# Side chains at the interface: a minibinder for an Integrator subunit 7 protein

A tryptophan, with its broad aromatic ring, is the landmark of this helical site, which also offers leucines, isoleucines and several positive charges. The target is the Integrator complex subunit 7 N-terminal domain-containing protein from Gigaspora rosea, and the binder is a 76-residue miniprotein. All structures and outcomes here come from computational prediction, and real binding may differ.

Target sequence: MAFRIKLIRILRHMHWEISLAHKSRNICLQMLEQNSDGIMQSAILKILTLLSCRALVDRSDQVELLMKYAINGSNECVRSNALVDLLNLAKKDSVFSVSHALRLLNLVVNMSEQIIKIKALRILTVLIKRGRLLADLLSQRSDQDLCIEALHSIQNCEDMIHDITSEVSIMQLNFVLNLS

Starting binder: DEEELIKEVEELVKEYKERAKKAKSEKEVFDIAEEFFLGFILLLIKHSPTVSDEKLDKILELALKVAQKIVDKFLE

Backbone model:
Amino acid sequence: MAFRIKLIRILRHMHWEISLAHKSRNICLQMLEQNSDGIMQSAILKILTLLSCRALVDRSDQVELLMKYAINGSNECVRSNALVDLLNLAKKDSVFSVSHALRLLNLVVNMSEQIIKIKALRILTVLIKRGRLLADLLSQRSDQDLCIEALHSIQNCEDMIHDITSEVSIMQLNFVLNLS
Amino acid sequence: DEEELIKEVEELVKEYKERAKKAKSEKEVFDIAEEFFLGFILLLIKHSPTVSDEKLDKILELALKVAQKIVDKFLE
């Protein structure tokens, strides 16, 4: 009797939490879609990111949404703020894939805005320090040229070089040795 | 501003606690708690540009606990 009642209570709490999570995300996505104002878009994305840290929003879905705005946001501020949110997720044990890392590398290489390059590079640095993405990234043949271009772009970002230089040098050495 | 956010959150909590006291079914309590939390999310978005992320996160934690207490009180 007591175990059955406790189990039913647990299952109803789980169902309510799942419903709350879906509705919370849907309202935020509706507001995001209806707003062209960059300040409002950045505010909504920040709240969604906070919700994802508390498991009310799926972190993988949130990384994908933030990547969309980091690449295609309406202005530099929205793109820059999305990258700050991505960095916060990367620091907290995130579900970043090789595809996400490749898109960040593309930002470092191809974007003209130094602020965007630096922030994308900070995220990549965190992902590399967490380990496993580096080996997967280096196994992509088409990305060898992108990695080389990203390393050259780093030379122009002196504030970042001190933290990255040793890891980038190791990555570059492994890249050359393994592909020669 | 932070002071205005806290004032609006306190008013929201007061309103929804009174509604929860009058709830007559489990479904009504869940709906009240859900409506409270969704209204709270809108307040966070409104004040997000002027309140630090750390404070927003702490207030989010509080609001989630209030919503859980609304549900838990009925299930006692």

The binder presents its helices 2 and 3, joined by a loop. Each mutant is compared with the current lead, initially the starting binder.

## The two ends of helix 3

What aspartate 53 to tryptophan and glutamine 68 to tryptophan are predicted to produce is tighter binding. Asp53 pairs with the target's Lys46. Trp53 gives up that salt bridge but lies against the target's Lys46, Thr49, Leu50, Cys53 and Asn88. Further along the helix, Gln68 only grazes the target, whereas Trp68 rests on its His13 and Trp16. The broad rings probably bury more surface, though their separate contributions are unknown. Both are carried forward in the new lead.

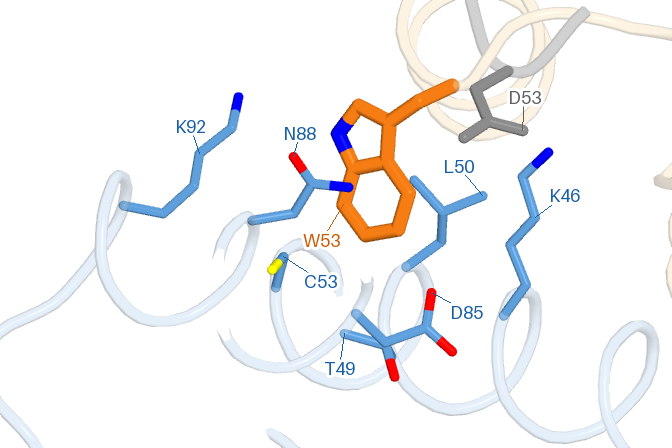
Aspartate 53 to tryptophan, with the old side chain in gray, the new one in orange and target residues, including Lys46, Leu50 and Asn88, in blue. Dashes in these pictures mark polar contacts in a single prediction; some don't hold up in repeat predictions, and the text doesn't count them.

## Helix 2 and neighbouring positions

In this binder, phenylalanine 37 to tyrosine with isoleucine 41 to serine sharply reduces predicted binding. Tyr37 keeps the contacts of Phe37 with the target's Leu20 and Leu51, but Ser41 hardly reaches the target's Ile47, which Ile41 presses against. Both substitutions bring a hydroxyl into greasy surroundings, where shedding water may be costly.

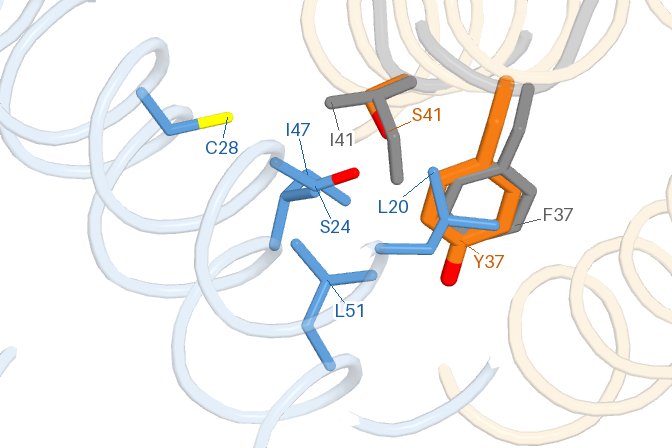
Phenylalanine 37 to tyrosine and isoleucine 41 to serine, with target Leu20, Ile47 and Leu51.

The model suggests that alanine 33 to tyrosine with isoleucine 41 to tryptophan leaves affinity much lower than before. Tyr33 touches the target's Trp16, as alanine does. Trp41 keeps the contact with the target's Ile47, reaches its Leu51 and hydrogen-bonds to its Ser24. However, binder Phe30, Glu34 and Phe37 each lose a partner, so the extra bulk may be prying helix 2 away.

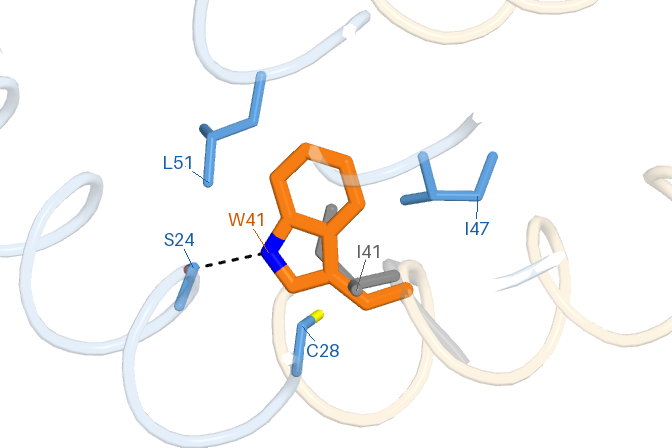
Isoleucine 41 to tryptophan, with target Ser24, Ile47 and Leu51.

As a variant of the current lead, glutamate 34 to valine with glutamate 76 to lysine is predicted to be a much weaker binder. Val34 still meets the target's Leu20 but cannot form the salt bridge that Glu34 makes with its Lys23. At the binder's tip, Glu76 only brushes the target's Arg9, and Lys76 finds no stable partner. Removing acids near these positive residues plausibly costs electrostatic attraction.

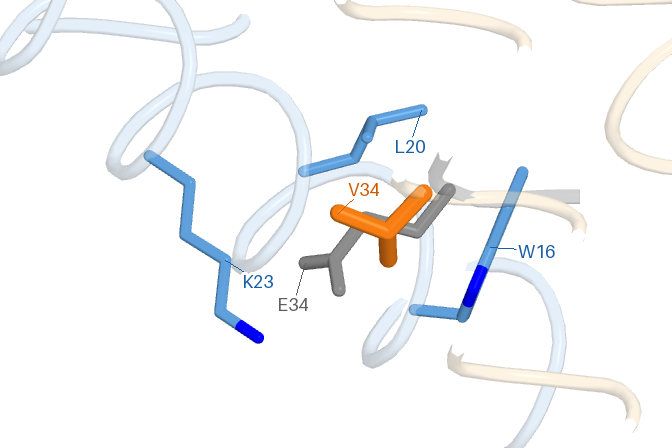
Glutamate 34 to valine, with target Trp16, Leu20 and Lys23.

Phenylalanine 30 to leucine with leucine 56 to tryptophan yields a binder expected to grip the target far less firmly. Leu30 retains the target's Trp16 but loses its Arg12. On helix 3, Trp56 stays on the target's Lys46 while trading Leu50 for Ala43 and Ile47. Binder Ser48 loses its backbone hydrogen bond to that lysine, and binder Pro49 leaves the alanine, suggesting that the large ring crowds the turn between the helices.

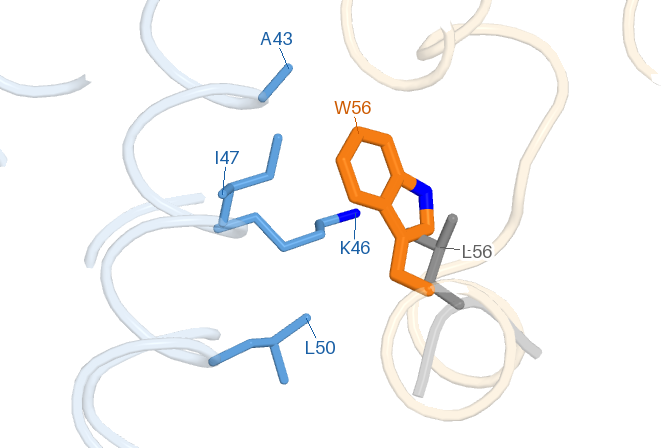
Leucine 56 to tryptophan, with target Ala43, Lys46, Ile47 and Leu50.

Applied to the current lead, phenylalanine 37 to valine with glutamate 76 to serine disfavors binding in the model. Phe37 spans the target's Leu20 and Leu51, but valine reaches only Leu20, and binder Ile41 comes away from the target's Ile47. Ser76 is as marginal a contact as the glutamate, so looser central packing is the likelier cause.

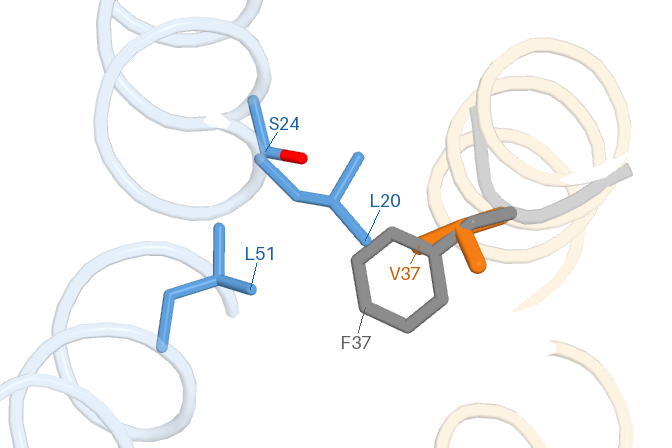
Phenylalanine 37 to valine, with target Leu20, Ser24 and Leu51.

## The loop and helix 3

What glutamate 26 to histidine and valine 51 to glutamate produce in the model is much weaker binding. His26 cannot maintain the salt bridge from Glu26 to the target's Arg12. In the loop, the backbone of Val51 hydrogen-bonds to the target's Lys46. With Glu51 that bond disappears, as does the one from binder Ser48. Since backbone atoms are involved, a change in the loop's shape or placement may be responsible.

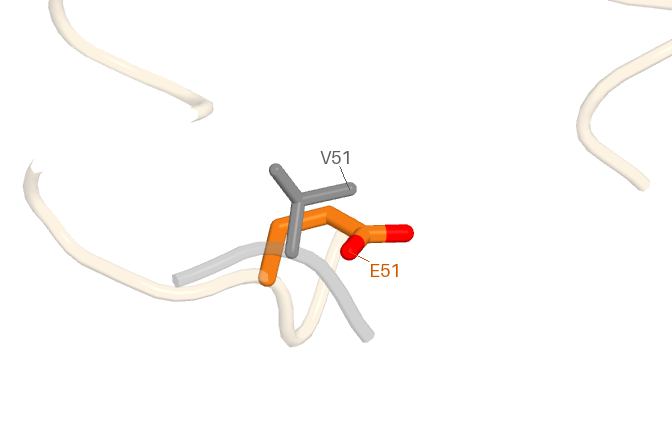
Valine 51 to glutamate, with no target residue near enough to be drawn.

In this binder, tryptophan 53 to leucine with tryptophan 68 to serine greatly reduces predicted binding. Leu53 still touches the target's Lys46, Leu50 and Asn88, but falls short of its Thr49 and Cys53. Ser68 no longer covers the target's His13 and Trp16. This supports the value of the tryptophans as a pair, again without separating them.

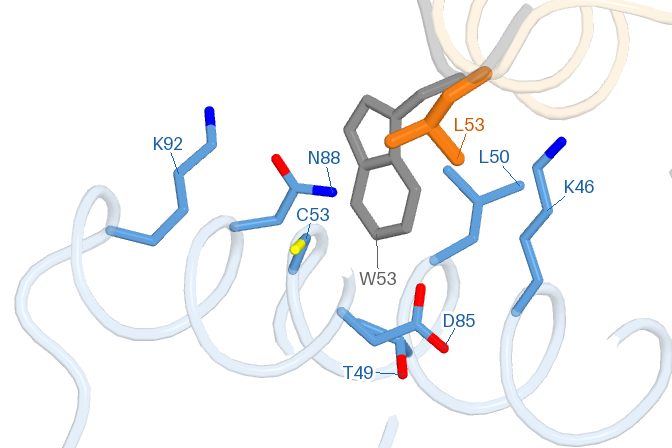
Tryptophan 53 to leucine, with target Lys46, Thr49, Leu50, Cys53 and Asn88.

The model suggests that proline 49 to methionine with leucine 64 to phenylalanine leaves affinity higher than before. In the loop, Pro49 touches the target's Ala43, and the longer methionine also reaches its Ser42. On helix 3, Leu64 leans on the target's Arg54, whereas Phe64 settles against its Glu17 and Leu51. Binder Ser48 also gains a hydrogen bond to the backbone of the target's Ala43. The new side chains appear to fill available space, and both join the tryptophans in the current lead.

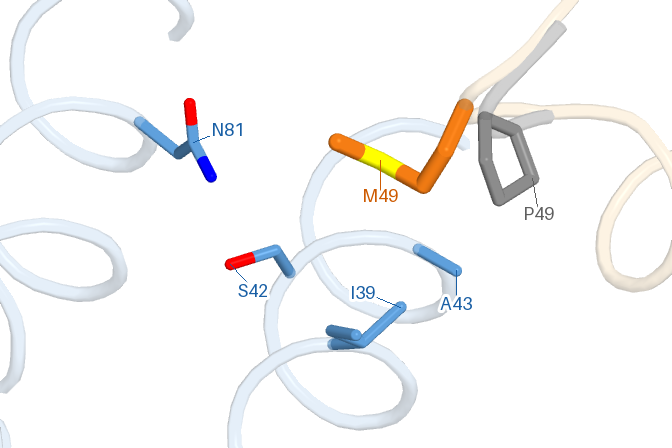
Proline 49 to methionine, with target Ile39, Ser42, Ala43 and Asn81.

## The hydrophobic strip and its edges

As a variant of the current lead, glutamate 34 to tryptophan with isoleucine 45 to serine is predicted to be a far weaker binder. The model cannot place it on the target with any confidence, so its contacts are unknown. In the lead, Glu34 pairs with the target's Lys23, and Ile45 nestles among its Met31, Ile44 and Ile47. Losing a charge pair and a hydrophobic anchor together may be too much.

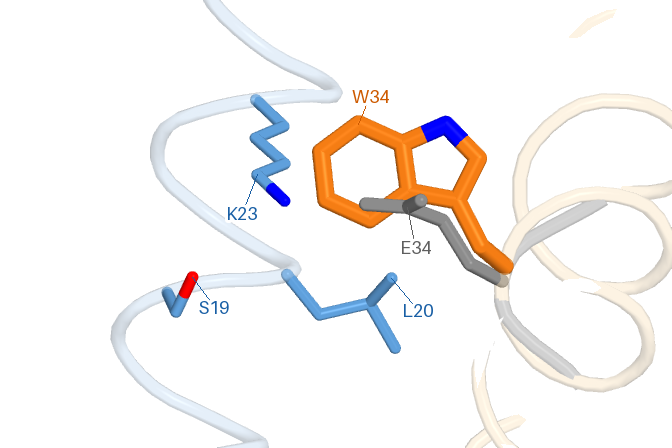
Glutamate 34 to tryptophan, with the mutant laid onto the earlier design's pose beside target Ser19, Leu20 and Lys23.

Isoleucine 45 to tryptophan with alanine 67 to valine yields a binder modelled to grip much less firmly. It also docks differently. Trp45 keeps the target's Met31 and Ile44 but leaves its Ile47 for residues including Arg4, Leu7 and Ile8. On helix 3, Val67 loses the contact that alanine has with the target's Trp16. The original arrangement may lack room for these larger side chains, and an extensive new contact patch does not make up for it.

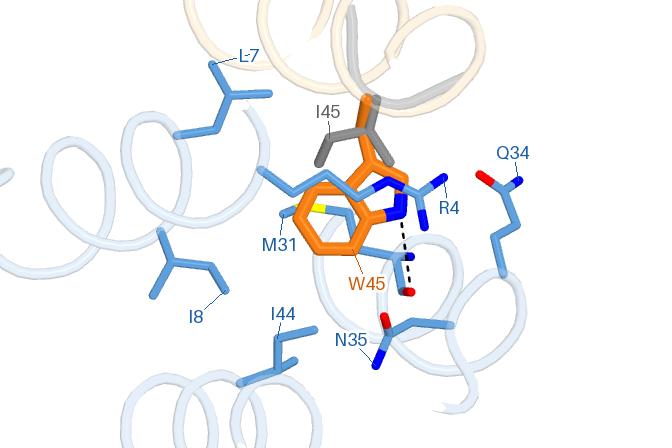
Isoleucine 45 to tryptophan, with the old binder laid onto the new pose near target Arg4, Leu7, Met31 and Ile44.

Applied to the current lead, glutamate 26 to leucine with aspartate 72 to glycine is roughly neutral for predicted binding. Salt bridges to the target's Arg12 and Arg9, respectively, both vanish, and neither new residue holds a contact. These peripheral pairs probably contribute little because water competes for them. That casts suspicion on Glu51 in the earlier His26 mutant. The lead stays unchanged.

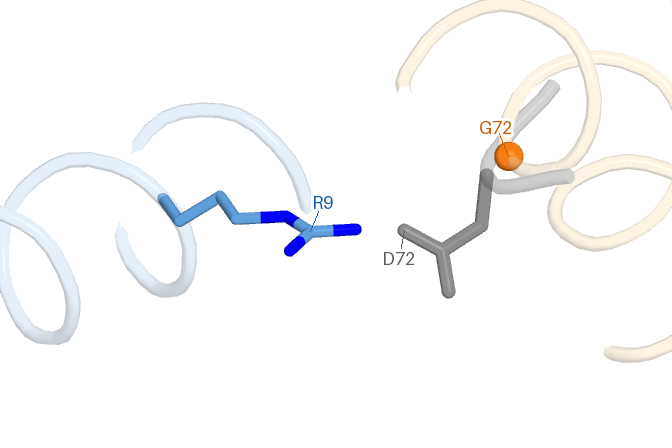
Aspartate 72 to glycine, with target Arg9.

What valine 51 to glutamate and alanine 67 to tryptophan are expected to produce is much weaker binding. This time Glu51 keeps the backbone hydrogen bond to the target's Lys46, so breaking that bond cannot be a general explanation. Trp67 touches the target's Trp16, as alanine does, and adds its Leu20, while binder Ser48 loses its bond to the target's Ala43. Crowding is possible, but the contacts do not clearly account for so large a drop.

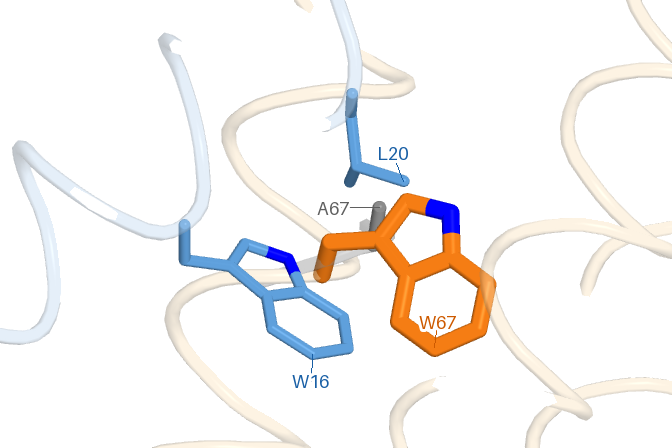
Alanine 67 to tryptophan, with target Trp16 and Leu20.

In this binder, phenylalanine 37 to leucine with leucine 38 to valine reduces predicted binding. Leu37 keeps the target's Leu20 but loses its Ser24 and Leu51. Val38 keeps the target's Ile27 but also withdraws from Ser24. Binder Ile41 picks up the contact with Leu51, yet the smaller side chains probably leave the middle of the interface underfilled.

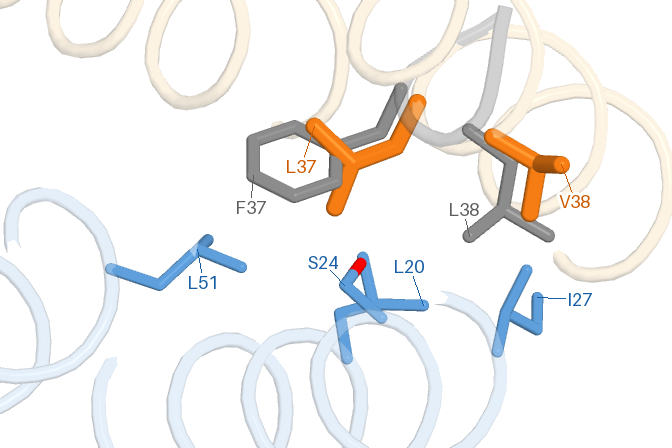
Phenylalanine 37 to leucine and leucine 38 to valine, with target Leu20, Ser24, Ile27 and Leu51.

The model suggests that phenylalanine 37 to leucine with valine 51 to lysine leaves affinity far lower than before. No reliable docking emerges, so there are no new contacts to inspect. Leu37 did less harm when paired with Val38, which points toward Lys51. With both charges faring poorly at position 51, valine may matter for the loop's own structure, although it is never replaced alone.

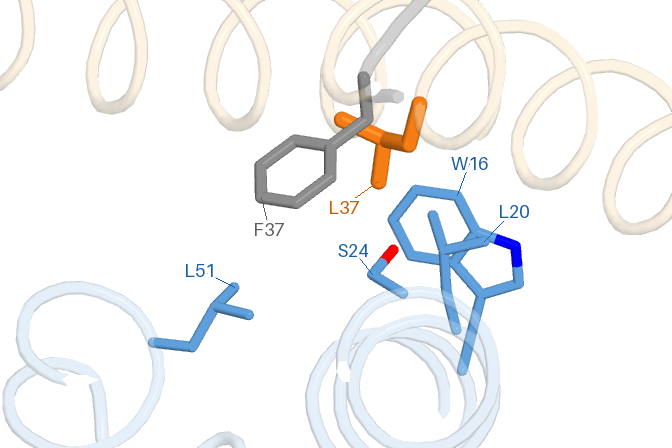
Phenylalanine 37 to leucine, with target Trp16, Leu20, Ser24 and Leu51.

As a variant of the current lead, aspartate 57 to glutamate with leucine 75 to isoleucine is predicted to bind about equally well. On helix 3, Glu57 stays against the target's Leu50 and switches its salt bridge from the target's Arg54 to Lys92. Ile75, like leucine, only skims the target's Arg9 and Arg12. These conservative substitutions seem to exchange like for like, and neither is kept.

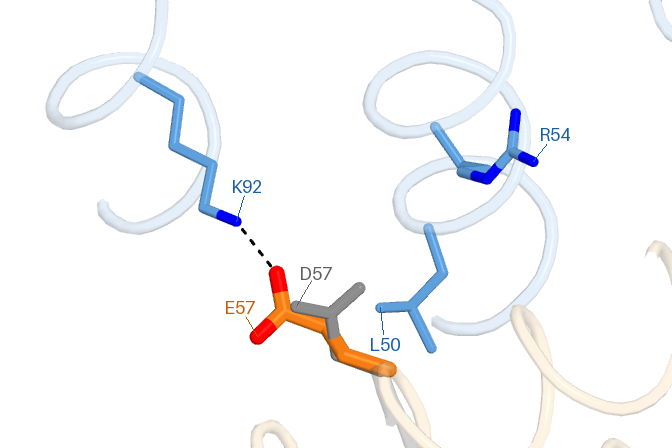
Aspartate 57 to glutamate, with target Leu50, Arg54 and Lys92.

## The whole interface

The best design carries Met49, Trp53, Phe64 and Trp68. It is predicted to bind far better than the starting binder, and its interface is modelled with confidence.

Final binder: DEEELIKEVEELVKEYKERAKKAKSEKEVFDIAEEFFLGFILLLIKHSMTVSWEKLDKILELAFKVAWKIVDKFLE

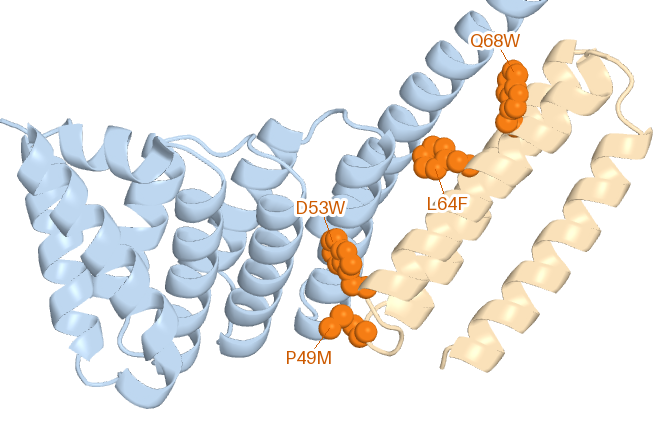
The final complex, with the target in pale blue, the binder in pale orange and the side chains that differ from the start as orange spheres.

Bearing in mind that every substitution was tested in a pair, the predictions favor a closely fitted hydrophobic centre. Binder Phe37, Leu38, Ile41 and Ile45 cover the target's Leu20, Ile27, Met31, Ile44, Ile47 and Leu51. Around them, the model favors aromatics at binder position 53 by the target's Lys46 and Leu50, at 64 by its Leu51, and at 68 by its His13 and Trp16, along with methionine at 49.

It also favors keeping binder Glu34 opposite the target's Lys23, and retaining Phe30, Val51, Leu56 and the small alanines at 33 and 67. Binder positions 26, 57, 72 and 75 look more tolerant. The substitutions to avoid, on these predictions, are smaller or more polar residues in the centre, charges at 51, and tryptophans at 41, 45, 56 or 67, where there seems to be little room for them.